Designing a minibinder for a molybdopterin synthase subunit

The target is the sulfur carrier subunit of molybdopterin synthase from Actinomycetes, or possibly one domain of it. Its binding site spans several strands and the adjoining loops.

Target sequence: MGGPQPELSGTSPASVPGGGQVTVRYWAAARAAAGVESDRFDVGPGTTLDVLLKQVRDRHADRPRLADVVGVCSVLVGDRPVGAHDPTEVEVRAGDTVELLPPFAGG

Starting design, a helical minibinder of 70 residues: PNNFLSESQLDEIFTELLILIVRYLRRASIKVIKIFKKIFEKLLRGYPKYQETIVDVLEQIIEEKERAAQ

The predicted pose of the binder on its target:
């Protein structure tokens, strides 16, 4: 007398809340240059870090210091340091947080 | 003269420290983060370049957590 099991029902809705966005967070000098602590960006499948960083610069085109700082930041994607990886090969996924940490060089 | 670590080596060490702060210390309580802020203020008095950024990051974390608690 095994217990019969009900059929599986559709457990997931067709959509996932909050899908399709990445949050970029700005720290220290990057925050000062951006004038905000964070931004949200819509991303599609296969979006790369280089594309996201271009979106950051484009949204803040009135802030040329931010473009300079972004070019030299250390970057974390989903808590993973990007390091020396080529940004064109680093994928960013919906739901990720990308941290922009300014460098110490230049001083 | 100080010849123990180069500026490039210090930059690397403190970059890794910032990464650890953002990955791990940010999850700690505000009280713990304030303690670390005071520690770094003292330890880095001879290194104002690194002190300024590390303290700024810790202050930003504290502000975020205080906003979230209201």
């Amino acid at each position: 007398m095994g217990g019969p099991q009900p059929e599986l029902s559709g457990t997931s809705p067709a959509s996932v809340p909050g899908g399709g966005q990445v949050t970029v967070r700005y720290w220290a000098a990057a925050r000062a240059a951006a004038g905000v602590e964070s931004d949200r960006f819509d991303v599609g499948p296969g979006t790369t870090l280089d594309v996201l960083l271009k979106q950051v610069r484009d949204r803040h085109a009135d802030r040329p210091r931010l473009a300079d700082v972004v070019g030299v930041c250390s970057v974390l994607v989903g808590d993973r340091p990007v390091g020396a990886h080529d940004p064109t090969e680093v994928e960013v996924r919906a739901g990720d947080t990308v941290e922009l940490l300014p460098p110490f060089a230049g001083g | 003269p100080n010849n123990f670590l180069s500026e490039s080596q210090l930059d690397e060490i403190f970059t890794e420290l910032l990464i650890l702060i953002v990955r791990y210390l940010r999850r700690a309580s505000i009280k713990v983060i304030k303690i670390f802020k005071k520690i770094f203020e003292k330890l880095l008095r001879g290194y104002p370049k690194y002190q300024e950024t590390i303290v700024d990051v810790l202050e930003q974390i504290i502000e975020e957590k205080e906003r979230a608690a209201q």

Binder helices 1 and 3 face a site that includes the target's nonpolar Trp27, Leu101 and Phe104 and its charged Arg25, Arg31, Glu37, Asp79 and Glu99. All structures and binding effects here are predictions, and experiments might show otherwise. Each variant is compared with the parent sequence, the best design so far, and mutations carry forward only where stated.

1. Problem: In binder helix 3, Val57 rests on target Trp27, while Glu63 pairs with target Arg31 near Glu37. What does V57W+E63Y do? Solution: The variant underperforms badly in silico, and no reliable bound arrangement emerges. Tryptophan may be too bulky here, but its effect cannot be separated from the loss of glutamate.

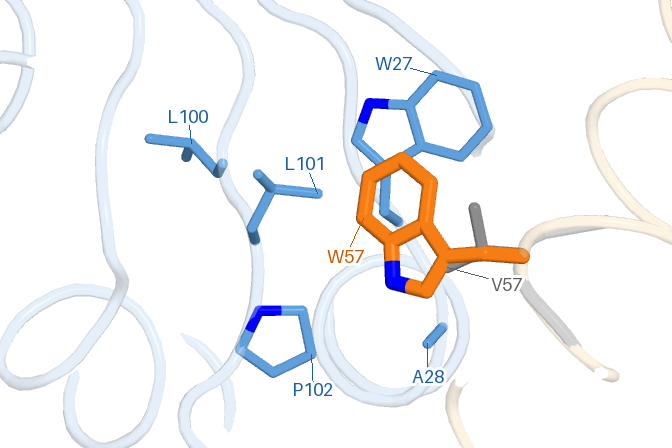
V57W overlaid on the parent's pose near target Trp27 and Leu101, with the old side chain gray, the new one orange and target residues blue. In every panel, a dashed line is a polar contact in that particular model; only those that persist from model to model count as bonds in the text.

2. Problem: Binder Gln60, in helix 3, hydrogen-bonds to the backbone of target Tyr26 and Ala28 and touches Trp27 and Arg31. How does Q60W fare? Solution: It is predicted to bind far more weakly. The binder cannot be placed with confidence, perhaps because a rigid indole does not fit so near the target backbone.

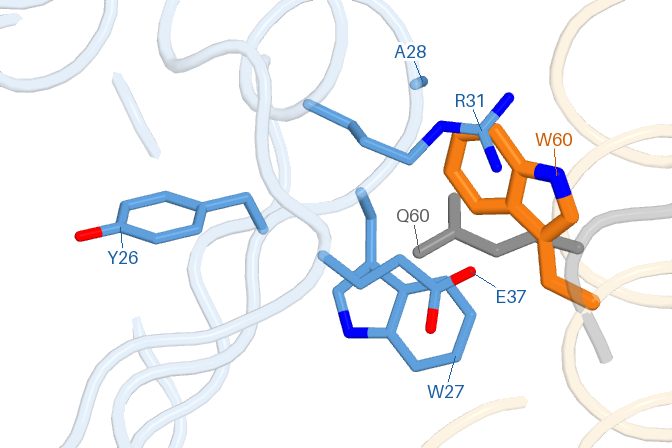
Q60W beside target Tyr26, Trp27, Ala28 and Arg31.

3. Problem: Binder Thr15, in helix 1, grazes target Ser74 and Phe104. What happens with T15S+Q60V, which also replaces the backbone-bonding Gln60? Solution: Predicted binding is about the same. Binder Val60 keeps only the contact with target Trp27, while Ser15 meets target Pro103 and hydrogen-bonds to the Phe104 backbone. A gain at one position may offset a loss at the other.

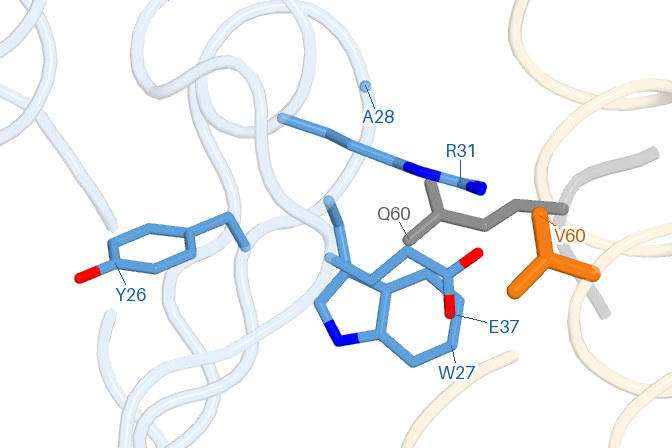
Q60V beside target Tyr26, Trp27, Ala28 and Arg31.

4. Problem: Binder Leu18, in helix 1, lies against target Phe104. What follows from L18F? Solution: This variant is predicted to bind more tightly and becomes the parent sequence. The new ring reaches target Trp27, Ala28, Leu101 and Pro102 as well as Phe104. It probably fills nonpolar space that leucine leaves open, linking the target's two aromatic side chains.

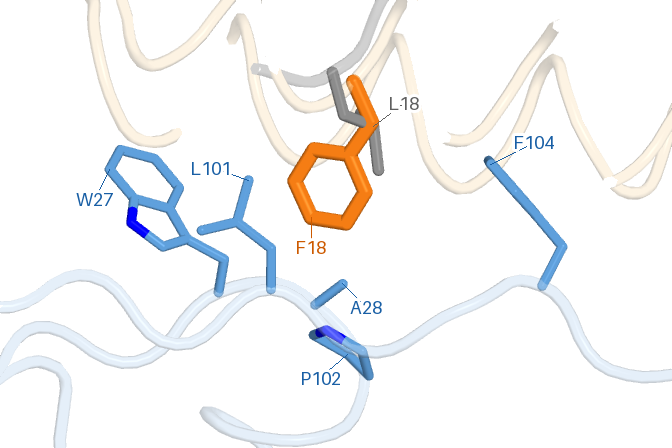
L18F among target Trp27, Leu101, Pro102 and Phe104.

5. Problem: Binder Thr53 touches target Phe104 from helix 3. How does the more hydrophobic T53I compare? Solution: It underperforms in silico. Isoleucine still touches Phe104, so the contacts offer no clear explanation, though threonine's smaller size or its hydroxyl may matter.

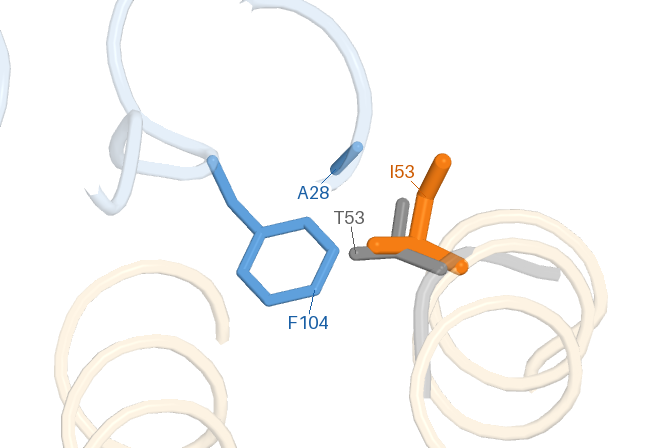
T53I near target Ala28 and Phe104.

6. Problem: Binder Thr15 now only brushes target Pro103 and Phe104. What does T15Q do? Solution: The variant outperforms the parent sequence in silico, and the mutation is kept. Glutamine hydrogen-bonds to target Ser74 and the Phe104 backbone. Its longer side chain likely brings an amide to polar groups that threonine serves poorly.

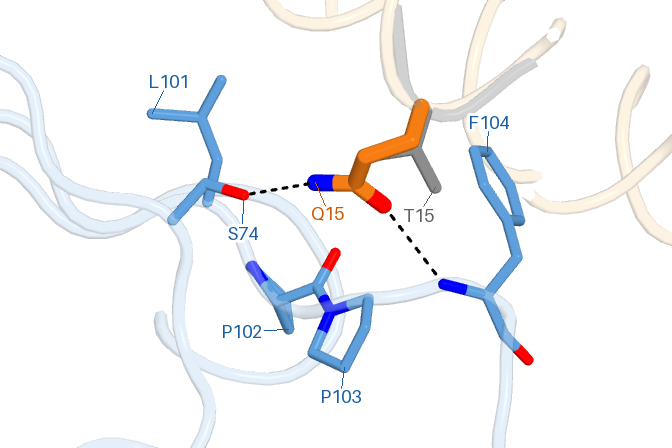
T15Q near target Ser74, Leu101 and Phe104.

7. Problem: Binder Arg27, in helix 1, forms a salt bridge with target Asp79. Binder Glu63 can pair with target Arg31 but lies near the like-charged Glu37. What comes of R27K+E63D? Solution: Tighter binding is predicted, and both mutations carry forward. Lysine keeps the Asp79 bridge, while the shorter aspartate makes no lasting target contact. Reduced repulsion from Glu37 is plausible, although neither mutation is tested alone.

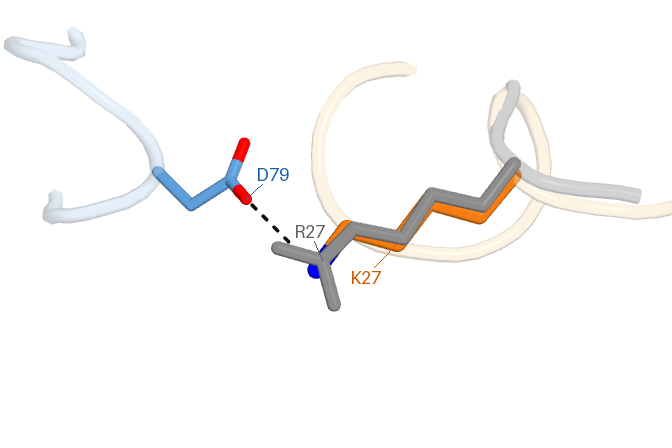
R27K beside target Asp79.

8. Problem: Binder Lys31, in helix 2, has no regular target partner, and binder Val57 rests on target Trp27. How does K31E+V57T fare? Solution: The pair is predicted to bind more weakly. Threonine still meets Trp27 and glutamate stays off the target, but binder Gln15 loses a hydrogen bond it makes in the parent to the target's Leu101 backbone. A hydroxyl may suit the indole less well than a methyl, or the charge reversal may be responsible.

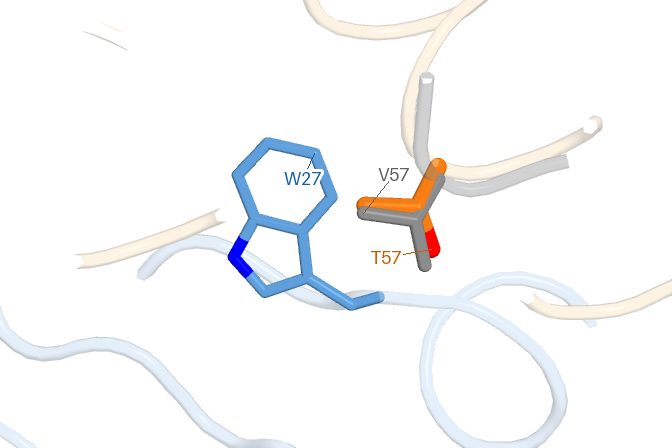
V57T beside target Trp27.

9. Problem: Binder Thr53 offers target Phe104 a small side chain. What happens with the aromatic T53Y? Solution: It underperforms by a wide margin in silico. Tyrosine touches target Ala28 and Phe104, but Phe104 loses its packing with binder Phe18 and its backbone hydrogen bond with binder Lys49. The added bulk seems to disturb the neighbors.

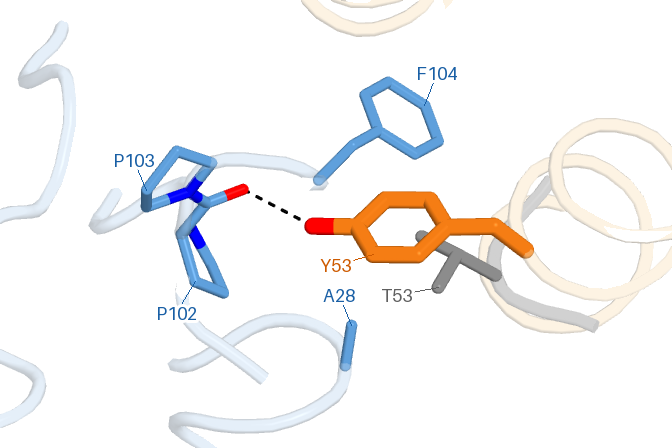
T53Y near target Ala28, Pro102 and Phe104.

10. Problem: Binder Phe14, in helix 1, leans on target Phe104. What does F14M change? Solution: Predicted binding holds about level, and the parent sequence stays. Methionine keeps that contact, and binder Ile54 also reaches Phe104, suggesting that a flexible nonpolar chain can stand in for the ring.

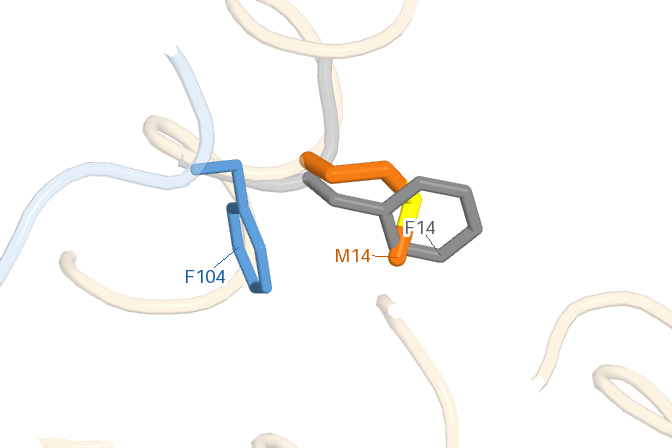
F14M beside target Phe104.

11. Problem: Binder Gln15 hydrogen-bonds to target Ser74 and the backbone of Leu101 and Phe104. How does Q15Y compare? Solution: Much weaker binding is predicted. Tyrosine lies against Ser74 and Leu101 without making those bonds, and binder Asp11 loses touch with target Phe104 and Ala105. Ring packing apparently cannot replace an amide that both donates and accepts hydrogen bonds here.

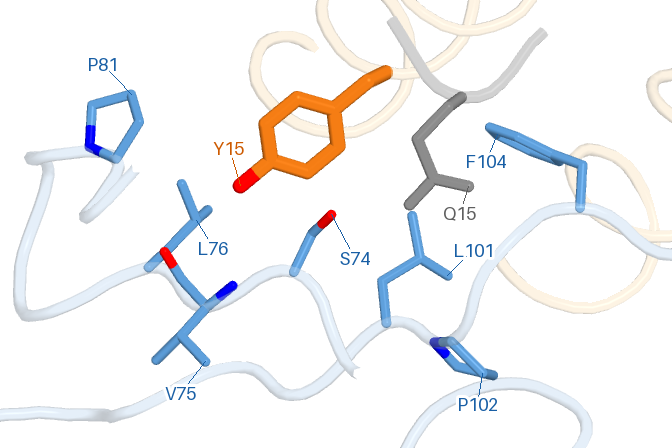
Q15Y near target Ser74, Leu101 and Phe104.

12. Problem: Binder Ile35, in helix 2, makes no persistent target contact. What follows from I35M? Solution: The variant performs much like the parent in silico and is not adopted. Methionine also stays clear of the target, which probably explains the tolerance.

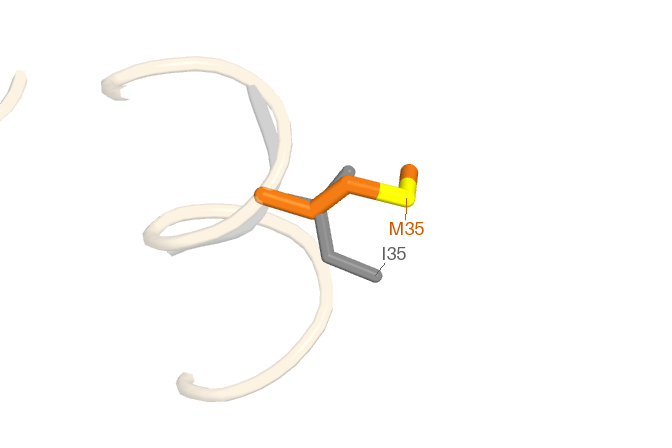
I35M, with no target residue close enough to draw.

13. Problem: Binder Asp11, in helix 1, touches target Phe104 and Ala105. What happens when D11N removes its charge? Solution: Little changes in predicted binding, so aspartate remains. Asparagine gains a hydrogen bond to the Phe104 backbone as binder Gln15 loses its own, which may amount to an even trade.

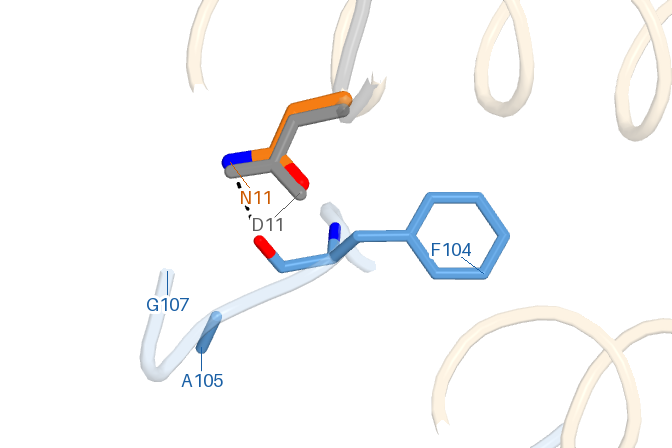
D11N near target Phe104, Ala105 and Gly107.

14. Problem: In binder helix 1, Phe18 contacts target Trp27, Leu101, Pro102 and Phe104, while Leu25 has no steady partner on the target. How does F18L+L25I fare? Solution: It is predicted to bind more weakly. Binder Leu18 keeps only Leu101 and Phe104, and binder Ile25 remains uninvolved. Losing the ring is the likely cause, since L18F alone has the opposite effect.

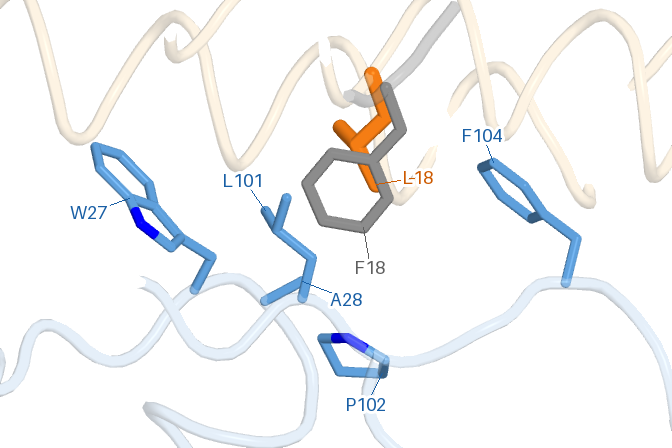
F18L among target Trp27, Leu101, Pro102 and Phe104.

15. Problem: In binder helix 3, Ile61 sits against target Trp27 and Glu64 skims target Arg25. What does I61R+E64P do? Solution: In silico, the variant underperforms severely. The new arginine still touches Trp27 but brings positive charge near Arg25, and proline makes no stable target contact. Charge repulsion and proline's tendency to break helices could both contribute.

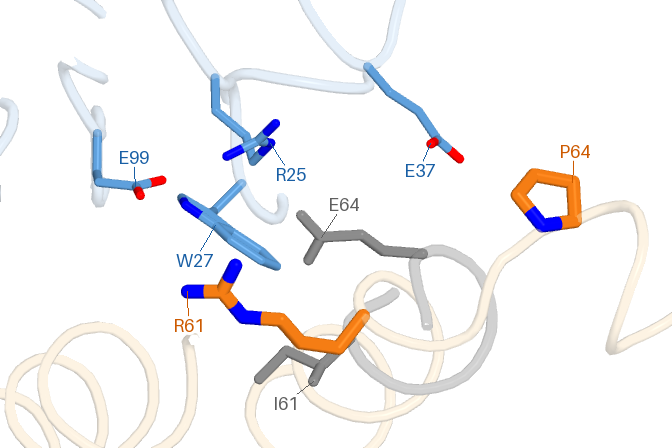
I61R+E64P near target Arg25, Trp27, Glu37 and Glu99.

16. Problem: Binder Asp11 touches target Phe104 and Ala105, and binder Phe14 also meets Phe104. What comes of D11M+F14Y? Solution: This pair is predicted to bind much more weakly. Both new residues touch Phe104, with methionine adding target Pro103 and tyrosine adding Leu101. However, binder Gln15 loses its backbone hydrogen bonds and Phe18 loses target Pro102. Either mutation might shift the fit against this loop.

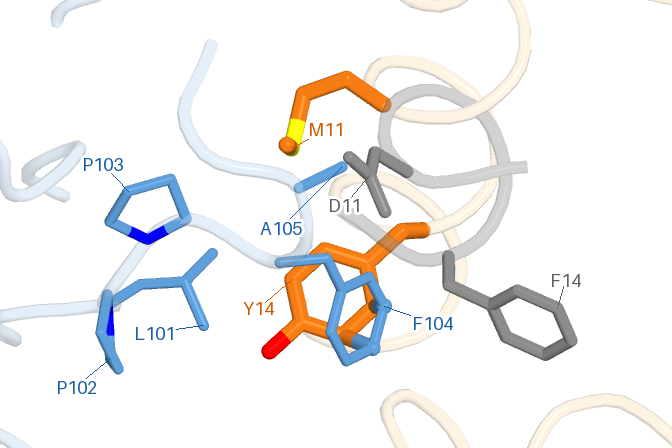
D11M+F14Y along the target stretch from Leu101 to Ala105.

17. Problem: Binder Arg26, in helix 1, forms a salt bridge with target Glu99 and lies against Trp27 and the like-charged Arg25. How does R26K compare? Solution: Predicted binding is essentially unchanged, and arginine stays. Lysine gives up the packing but keeps the bridge, so charge may matter more than shape here.

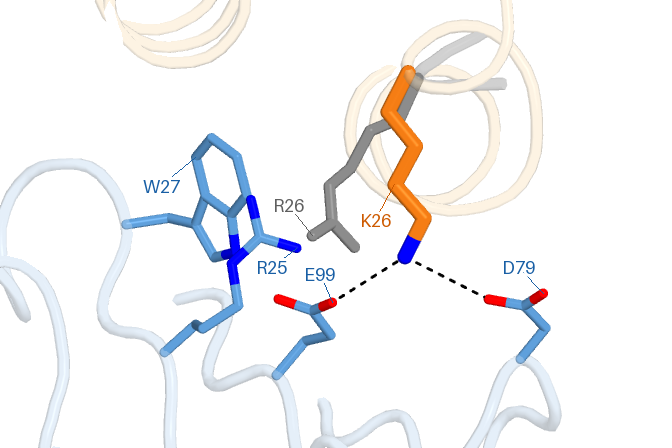
R26K near target Arg25, Trp27 and Glu99.

18. Problem: Binder Phe18 sits among target Trp27, Leu101, Pro102 and Phe104. What happens when F18Y adds a hydroxyl? Solution: The variant greatly underperforms in silico. Tyrosine hydrogen-bonds to the Pro102 backbone but loses Trp27, and binder Ile19 parts from target Leu101. Accommodating a polar group in this nonpolar space may cost more than the new bond returns.

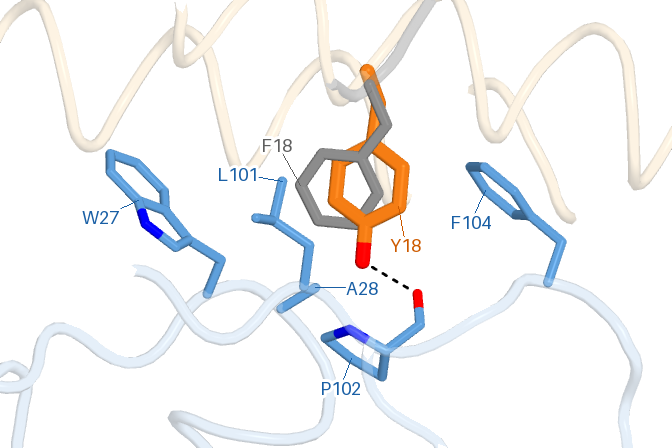
F18Y among target Trp27, Leu101, Pro102 and Phe104.

19. Problem: Binder Tyr50, in helix 3, presses against target Phe104. What does Y50I do? Solution: Far weaker binding is predicted. Isoleucine retains the contact, but binder Asp11 loses Phe104 and binder Gln15 loses its bonds to the target's Leu101 and Phe104 backbone. The tyrosine ring may hold the target loop where helix 1 can engage it.

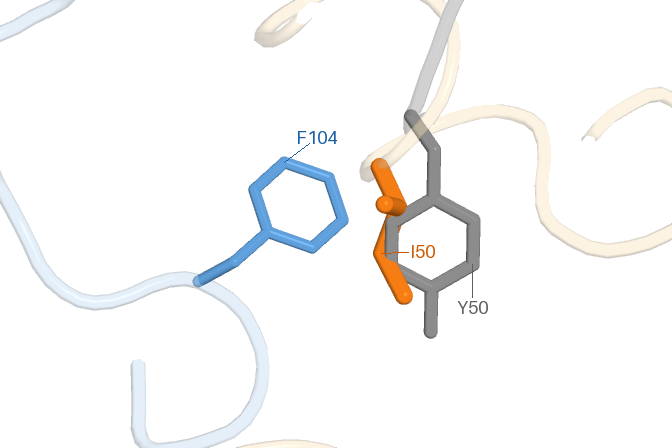
Y50I beside target Phe104.

The best design overall is variant 7, which carries T15Q+L18F+R27K+E63D. It is predicted to bind far more tightly than the starting design, and its interface is modelled with confidence.

Final sequence: PNNFLSESQLDEIFQELFILIVRYLRKASIKVIKIFKKIFEKLLRGYPKYQETIVDVLEQIIDEKERAAQ

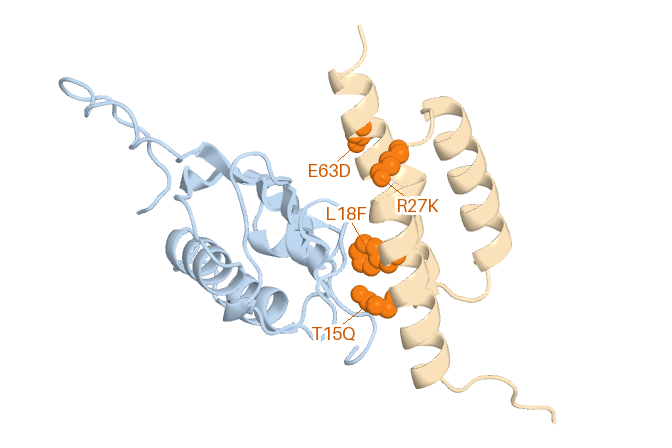
The final complex, with the target pale blue, the binder pale orange and the side chains that differ from the start as orange spheres.

The predictions favor a binder that packs around target Trp27 and Phe104 while hydrogen-bonding to the nearby backbone. On binder helix 1, this means phenylalanine at 18 to span the nonpolar patch and glutamine at 15 to reach target Ser74 and the Leu101 and Phe104 backbone. On helix 3, they favor Tyr50 and the small Thr53 against target Phe104. Binder Val57 and Ile61 appear to suit target Trp27, though that evidence comes from paired mutations.

Around this core, arginine or lysine at binder positions 26 and 27 pairs with target Glu99 and Asp79, respectively, and a shorter acid at 63 may help. Binder position 11 tolerates asparagine, and 14 tolerates methionine. The predictions argue against tyrosine at 15 or 18, larger residues at 53, tryptophan at 60 and, less certainly, proline within helix 3. A new contact is seldom favored when it costs the packing of binder Phe18 or the hydrogen bonds of Gln15.